Nanobody design against a NADAR family protein

Target sequence: MQNAKVIDFFDGEWKYLSNFYGGPIIYNCLKYGTVEAAFQAQKTLLKNVQFEFTLMTAPQAKRAGRKVLLRRDWNEVKDKIMEDLVRLKFQIPKYREVLLSTGDAELVEGNWWKDTYWGVCAGIGHNKLGKILMKIRSELRRS

Starting nanobody, numbered sequentially along the chain: EVQLVESGGGLVQAGGSLRLSCVASGIDIEDYSMAWYRQPPGNERDWVATISRSRTYYADSVKGRFTVSRDNAKNTLYLQMNSLEPEDTATYYCWDFRSRIWGQGTLVTVSS

Predicted structure:
Amino acid sequence: MQNAKVIDFFDGEWKYLSNFYGGPIIYNCLKYGTVEAAFQAQKTLLKNVQFEFTLMTAPQAKRAGRKVLLRRDWNEVKDKIMEDLVRLKFQIPKYREVLLSTGDAELVEGNWWKDTYWGVCAGIGHNKLGKILMKIRSELRRS
Amino acid sequence: EVQLVESGGGLVQAGGSLRLSCVASGIDIEDYSMAWYRQPPGNERDWVATISRSRTYYADSVKGRFTVSRDNAKNTLYLQMNSLEPEDTATYYCWDFRSRIWGQGTLVTVSS
Repeated sequence: MQNAKVIDFFDGEWKYLSNFYGGPIIYNCLKYGTVEAAFQAQKTLLKNVQFEFTLMTAPQAKRAGRKVLLRRDWNEVKDKIMEDLVRLKFQIPKYREVLLSTGDAELVEGNWWKDTYWGVCAGIGHNKLGKILMKIRSELRRS
Repeated sequence: EVQLVESGGGLVQAGGSLRLSCVASGIDIEDYSMAWYRQPPGNERDWVATISRSRTYYADSVKGRFTVSRDNAKNTLYLQMNSLEPEDTATYYCWDFRSRIWGQGTLVTVSS
């Protein structure tokens, strides 16, 4: 029968599409447990604060990231940083295989926690994580 | 065009039960994650439950009392509501994560 046309929730067999699962991620000489921890750490340029995130789970990092004094250029760099971190994750063979197995499905980070920047909540959202994942999927196919 | 039509609301005594239905057209609900939201009088719309392709999720306030399910052959989403409390009084809406359209909803009133 037909393969899924859309993956709109990153759970079950698709949980490794979520920034909360999979790692480690080595970025700028620090080793983070997840993309989430690495991403939240980049909200600051202070290396000693970034190091604290290397010790955190994804839920801990998300909570701690809300308290970080944001670098002045955060809104200019956050998309590129997310893309770079996600690219690093999906070069790991286990996660590369999961991403490639999504075929040509549209990837949407559906959520109920009101993230409309990276995902989609109640039909509203830019789905920037989904777009990054689909971009990286295409890159991996060409390599 | 996607349309979602909610029904099954009404007046019920505290402790009672209701089953809400949401008939979908313009999409096959088996291909998407679906959700229930509610809007209490004078308040913002709140998330109630989600059914993904893999599992179900519930807001803490309804966990153990409400069950979301779907019948793919009828293209219909359900919300079984048990042990209803006056705080459950709201207009209930179904939703998919891709839809930008809210229906009129179905009103549930729980009297004490």

All structures and binding effects described here were computed, and none was measured.

Round 1 combined D31Q, Y32E and S99A, and the predicted effect was negative. The binder's Tyr32, in CDR1, had rested against the target's Val6, a hydrophobic contact that the charged Glu32 did not replace. Neighboring Ser33 lost its hydrogen bonds to the target's Asp8, and the binder's Thr50 moved from target Phe9 to Trp112. Binder positions 31 and 99 made no lasting contact before or after, so Y32E was the likeliest cause.

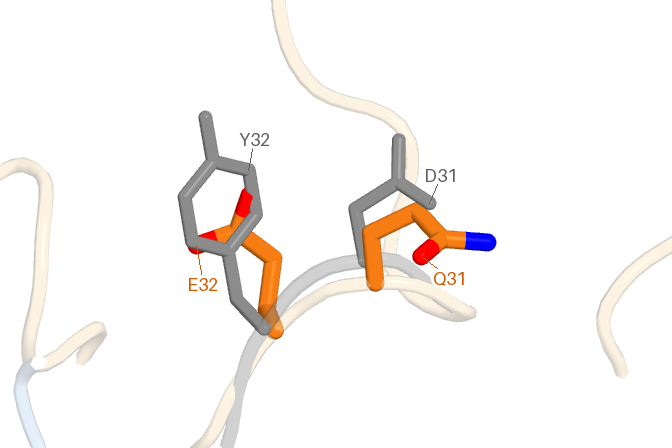
Y32E and D31Q, with the old binder overlaid on the new pose, old side chains gray, new ones orange, and no target residues (blue in other close-ups) near enough to draw. Dashes in these pictures mark polar contacts in a single prediction; the discussion ignores those that don't recur across predictions.

Round 2 made two CDR3 edits, F97Y and R100D, giving a much poorer predicted binder. Phe97 had lain against the target's Phe9, Gly110 and Asn111, while Arg100 only grazed target Gly123. The variant could not be placed reliably, so it was unclear whether the added hydroxyl or the reversed charge mattered more.

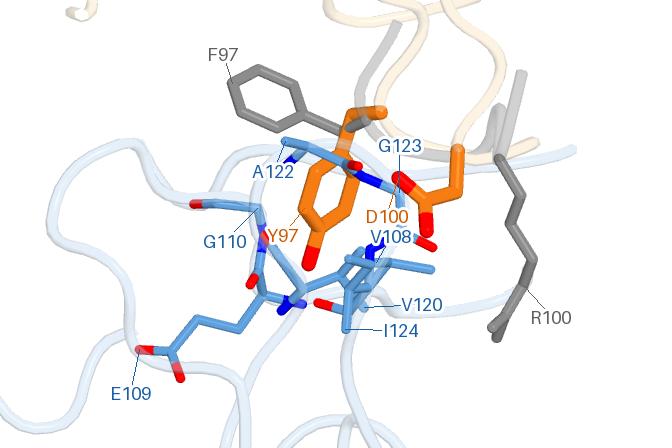
F97Y and R100D overlaid on the earlier pose, near target Gly110, Ala122 and Gly123.

In round 3, S54V with F97Y had a negative predicted effect. In CDR2, Ser54 had donated a hydrogen bond to the target's Asp11; valine, lacking a hydroxyl, merely leaned on Asp11 and Gly12. Tyr97 kept target Phe9 but lost Gly110 and Asn111, suggesting that the larger, more polar ring fitted less well.

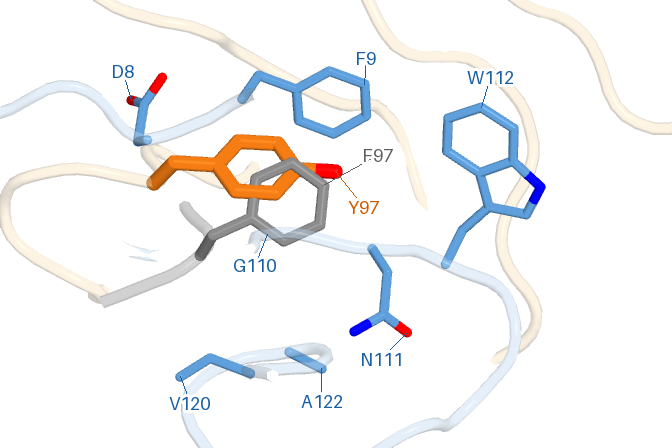
F97Y among target Phe9, Gly110, Asn111 and Trp112.

Round 4 tried R53S, F97Y and R98F, and the result was a far poorer predicted binder. No dependable pose emerged. The binder's Arg53 had only brushed target Ala4, but Arg98 had formed a salt bridge with target Glu106 that phenylalanine could not make. That loss may have compounded the altered ring at 97.

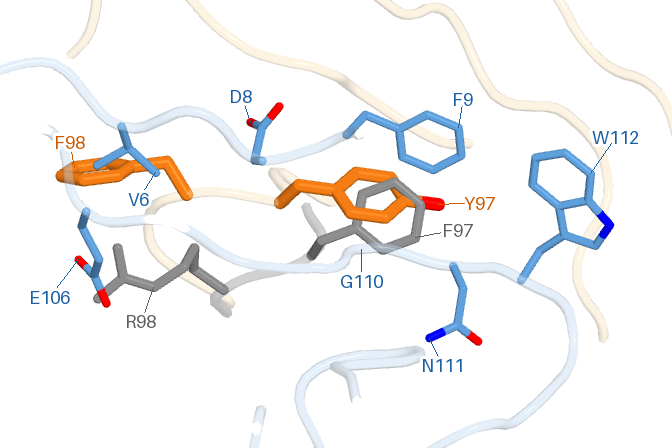
F97Y and R98F with target Val6, Phe9, Glu106 and Gly110.

The predicted effect of R53Y and F97L, in round 5, was strongly negative, and the binding pose was uncertain. Leucine kept binder position 97 hydrophobic but gave up the flat ring that had met the target's Phe9 and Gly110. Shape may therefore have mattered there, although a bulky tyrosine at the peripheral position 53 could also have interfered.

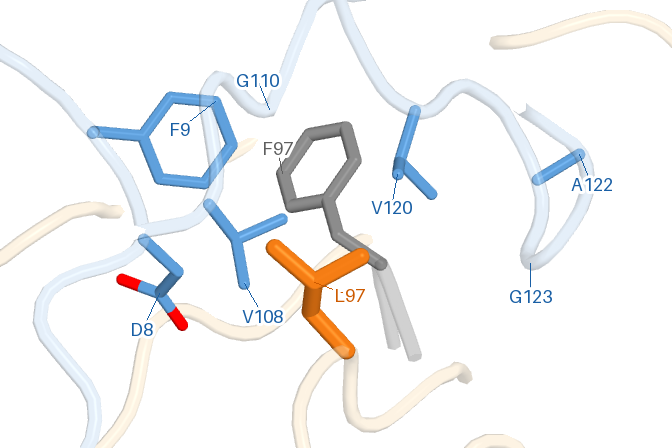
F97L near target Phe9, Val108 and Gly110.

Round 6 paired Y57M with F97Y and produced a much poorer predicted binder, with no trustworthy pose. Tyr57, in CDR2, had contacted the target's Phe9 and Trp112 and hydrogen-bonded to its Asp11. Flexible methionine was plausibly a weak substitute against those aromatic side chains, and the pair of edits altered both binder rings touching target Phe9.

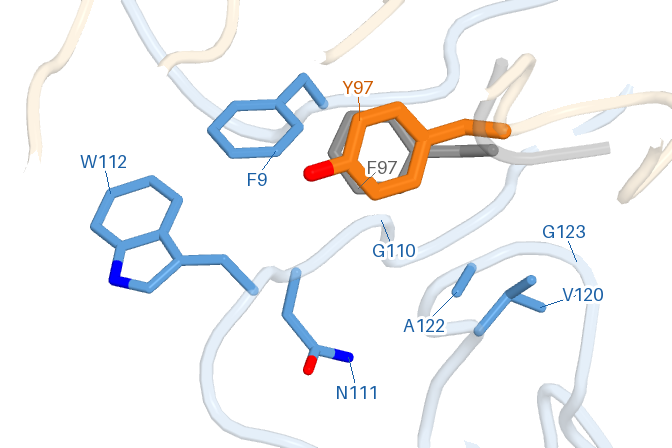
F97Y overlaid on the earlier pose, beside target Phe9, Gly110 and Asn111.

Round 7 introduced W95I and R100V in CDR3. The predicted effect was positive, and this design became the incumbent. Trp95 had covered the target's Ala122 and Gly123; the smaller Ile95 retained Ala122, while Val100 settled against Gly123, which arginine had hardly reached. Compact hydrophobic side chains may have suited this stretch of small target residues, though neither edit was tested alone.

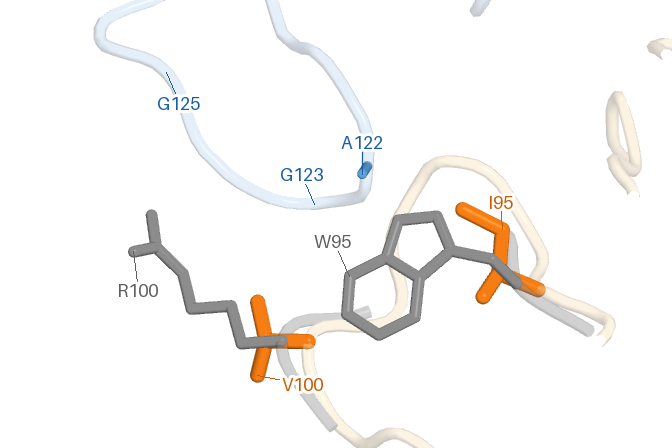
W95I and R100V with target Ala122, Gly123 and Gly125.

In round 8, Y32S and S33E made a far poorer predicted binder than the new incumbent, without a reliable pose. The binder's Tyr32 had been only lightly touching target Asp8, but Ser33 had hydrogen-bonded to Asp8 through both backbone and side chain and had contacted target Phe9. Glutamate presumably put a repelling negative charge where Asp8 had found a donor.

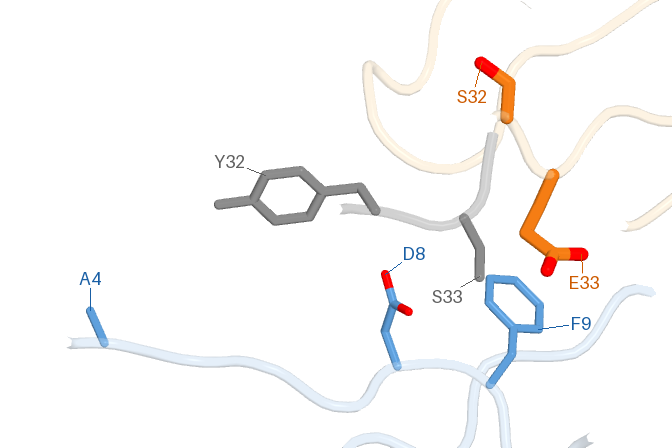
S33E and Y32S near target Ala4, Asp8 and Phe9.

Round 9 combined Y57S, R98N and V100T, with a strongly negative predicted effect. Serine removed the binder's ring from target Phe9 and Trp112. Asparagine removed the charge and reach with which Arg98 had engaged target Glu106 and Val6, and threonine made the side chain facing target Gly123 more polar. With no credible pose, these possible costs could not be separated.

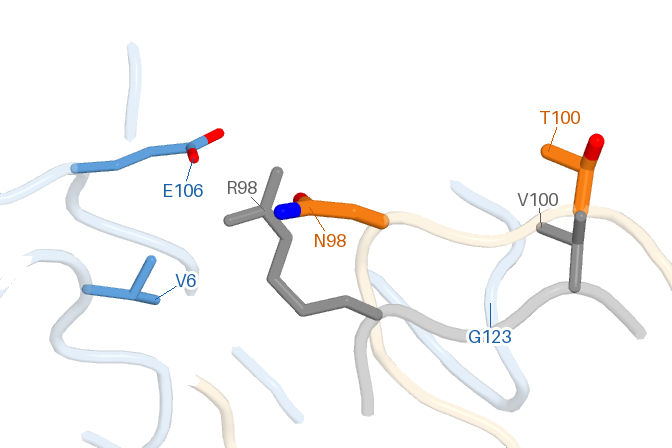
R98N and V100T with target Val6, Glu106 and Gly123.

S33H, S54A and F97H, in round 10, yielded a poorer predicted binder. His33 preserved hydrogen bonding to the target's Asp8 and extended to its Gly110. However, Ala54 could not hydrogen-bond to target Asp11, and the binder's Ser52 slipped off target Phe9. His97 left the surface that phenylalanine had covered, forming only a backbone hydrogen bond with target Gly123. These losses apparently outweighed the new contacts.

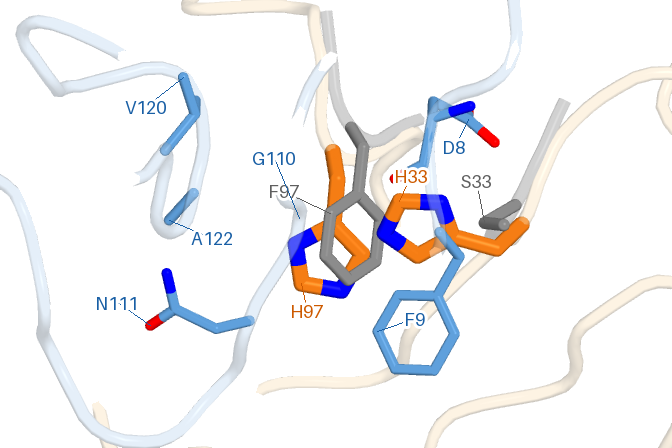
F97H and S33H among target Asp8, Phe9, Gly110 and Asn111.

Round 11 tested S33A and Y57W, and the predicted effect was strongly negative. Ala33 kept the backbone hydrogen bond to target Asp8 and the contact with Phe9, but lost the side-chain bond. Trp57 still met target Phe9 and Trp112, and touched Asp11 without hydrogen-bonding to it. Leaving both aspartates with less polar support, or crowding the site with a larger ring, may have been costly.

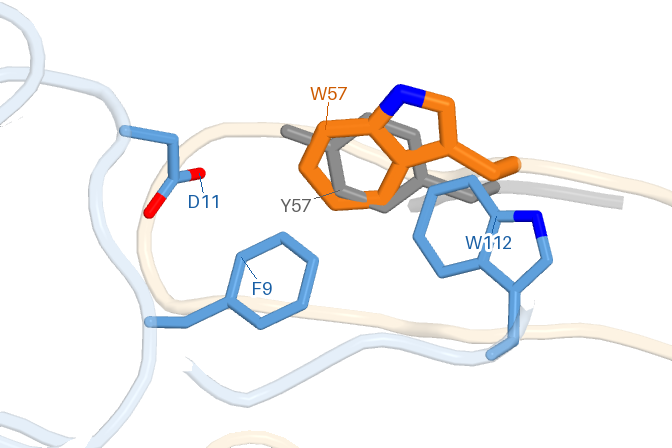
Y57W against target Phe9, Asp11 and Trp112.

Round 12 brought together S33H, S54N and F97T, giving a much poorer predicted binder whose pose was unresolved. Larger side chains replaced the binder serines that had bonded to target Asp8 and Asp11, and threonine offered little to cover target Phe9, Gly110 and Asn111. Every replacement of Phe97 had accompanied a decline, though always alongside other edits.

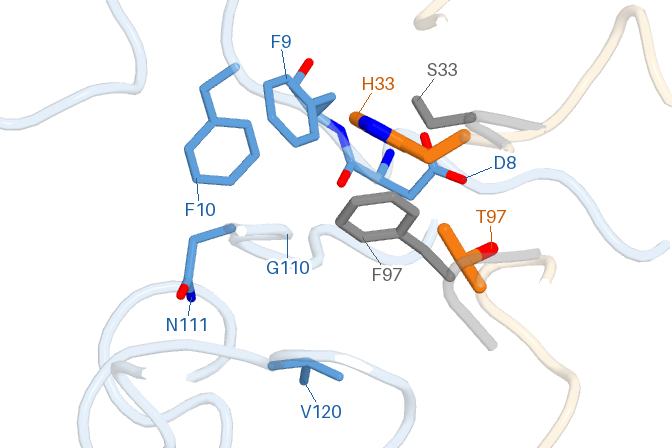
F97T and S33H overlaid on the earlier pose, near target Asp8, Phe9 and Gly110.

For Y32E with S33G, in round 13, the predicted effect was strongly negative and no convincing pose was found. Glycine removed the binder hydroxyl serving target Asp8 and may have loosened CDR1, while Glu32 brought a like charge near that same aspartate.

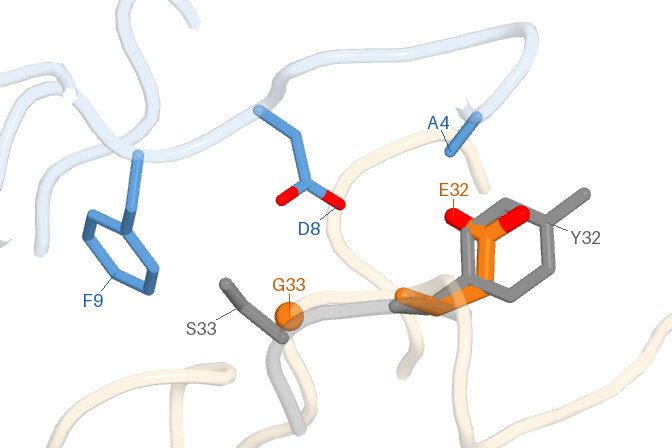
S33G and Y32E near target Ala4, Asp8 and Phe9.

Round 14 made S54T and V100R, and the predicted effect was about neutral, so the incumbent stayed. Threonine retained a hydroxyl for the hydrogen bond to target Asp11 and added contact with Gly12. Arg100 lay against target Gly123 as valine had, while the binder's Arg98 lost touch with target Val6. Unless the edits offset each other, valine was not essential at 100.

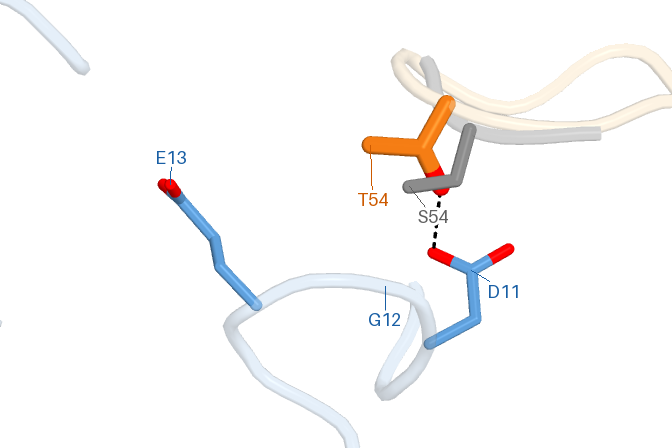
S54T beside target Asp11, Gly12 and Glu13.

Round 15 applied S52T and S99G, producing a better predicted binder that became the incumbent. In CDR2, Thr52 kept serine's contact with target Phe9 and its hydrogen bond to Asp11, and also nestled against Asp11. The extra methyl group may have improved the fit without sacrificing the donor. Binder position 99 only skimmed target Ala122 and Gly123 in either form, and framework Trp102 lost its contact with Ala122.

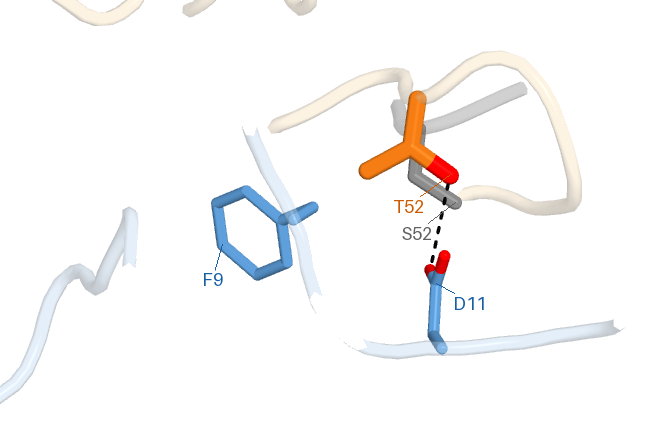
S52T with target Phe9 and Asp11.

In round 16, D31G, Y57F and G99V had a positive predicted effect and were carried forward. Phe57 gave up the hydrogen bond to target Asp11 but stayed against Phe9 and Trp112, suggesting that the six-membered ring mattered more than its hydroxyl. Neither Gly31 nor Val99 held a steady contact, where their predecessors had made only glancing ones. The binder's Thr50 gained target Trp112, while its Tyr37 left Ala122 and Thr52 kept only the hydrogen bond at Asp11. The contacts did not clearly explain the gain.

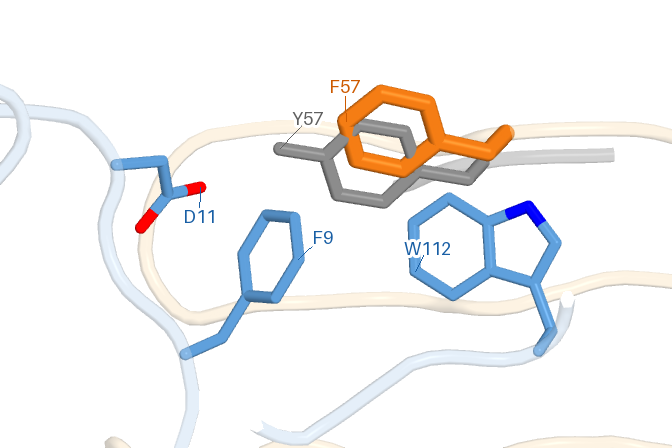
Y57F with target Phe9, Asp11 and Trp112.

The round 16 design was the best overall, a far better predicted binder than the start, with a confidently modelled interface. It carried D31G, S52T, Y57F, W95I, S99V and R100V.

Final sequence: EVQLVESGGGLVQAGGSLRLSCVASGIDIEGYSMAWYRQPPGNERDWVATITRSRTFYADSVKGRFTVSRDNAKNTLYLQMNSLEPEDTATYYCIDFRVVIWGQGTLVTVSS

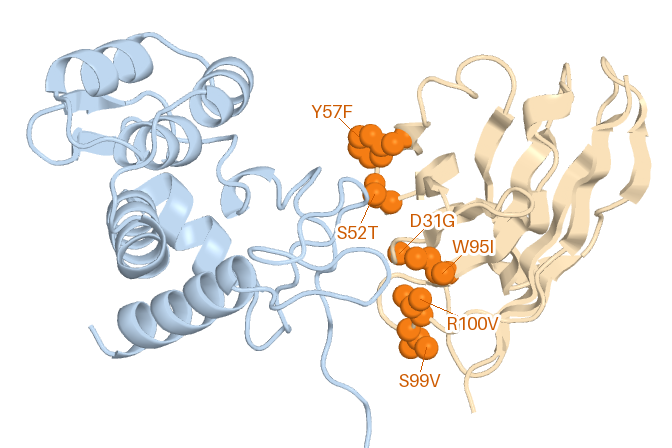
The final complex, with the target pale blue, the binder pale orange and side chains that differ from the start as orange spheres.

The predictions favored small hydroxyl side chains facing the target's aspartates: serine at binder position 33 for Asp8, and threonine at 52 with serine or threonine at 54 for Asp11. They favored phenylalanine or tyrosine at 57 against target Phe9 and Trp112, with the binder's Trp47 and Thr50 also meeting Trp112. Position 97 did best as phenylalanine, which ended up against target Asp8, Gly110 and Trp112. The binder's Ile95 and Val100 covered target Ala122 and Gly123, and Tyr32 covered Val6.

The predictions disfavored acidic residues at binder positions 32 and 33, losing the hydroxyl at 33 or 54, replacing Phe97, and putting methionine, serine or tryptophan at 57. Designs replacing Arg98 also fared badly, although its salt bridge to target Glu106 was absent from the final model. Every round changed several residues, so these preferences remained inferences from combinations.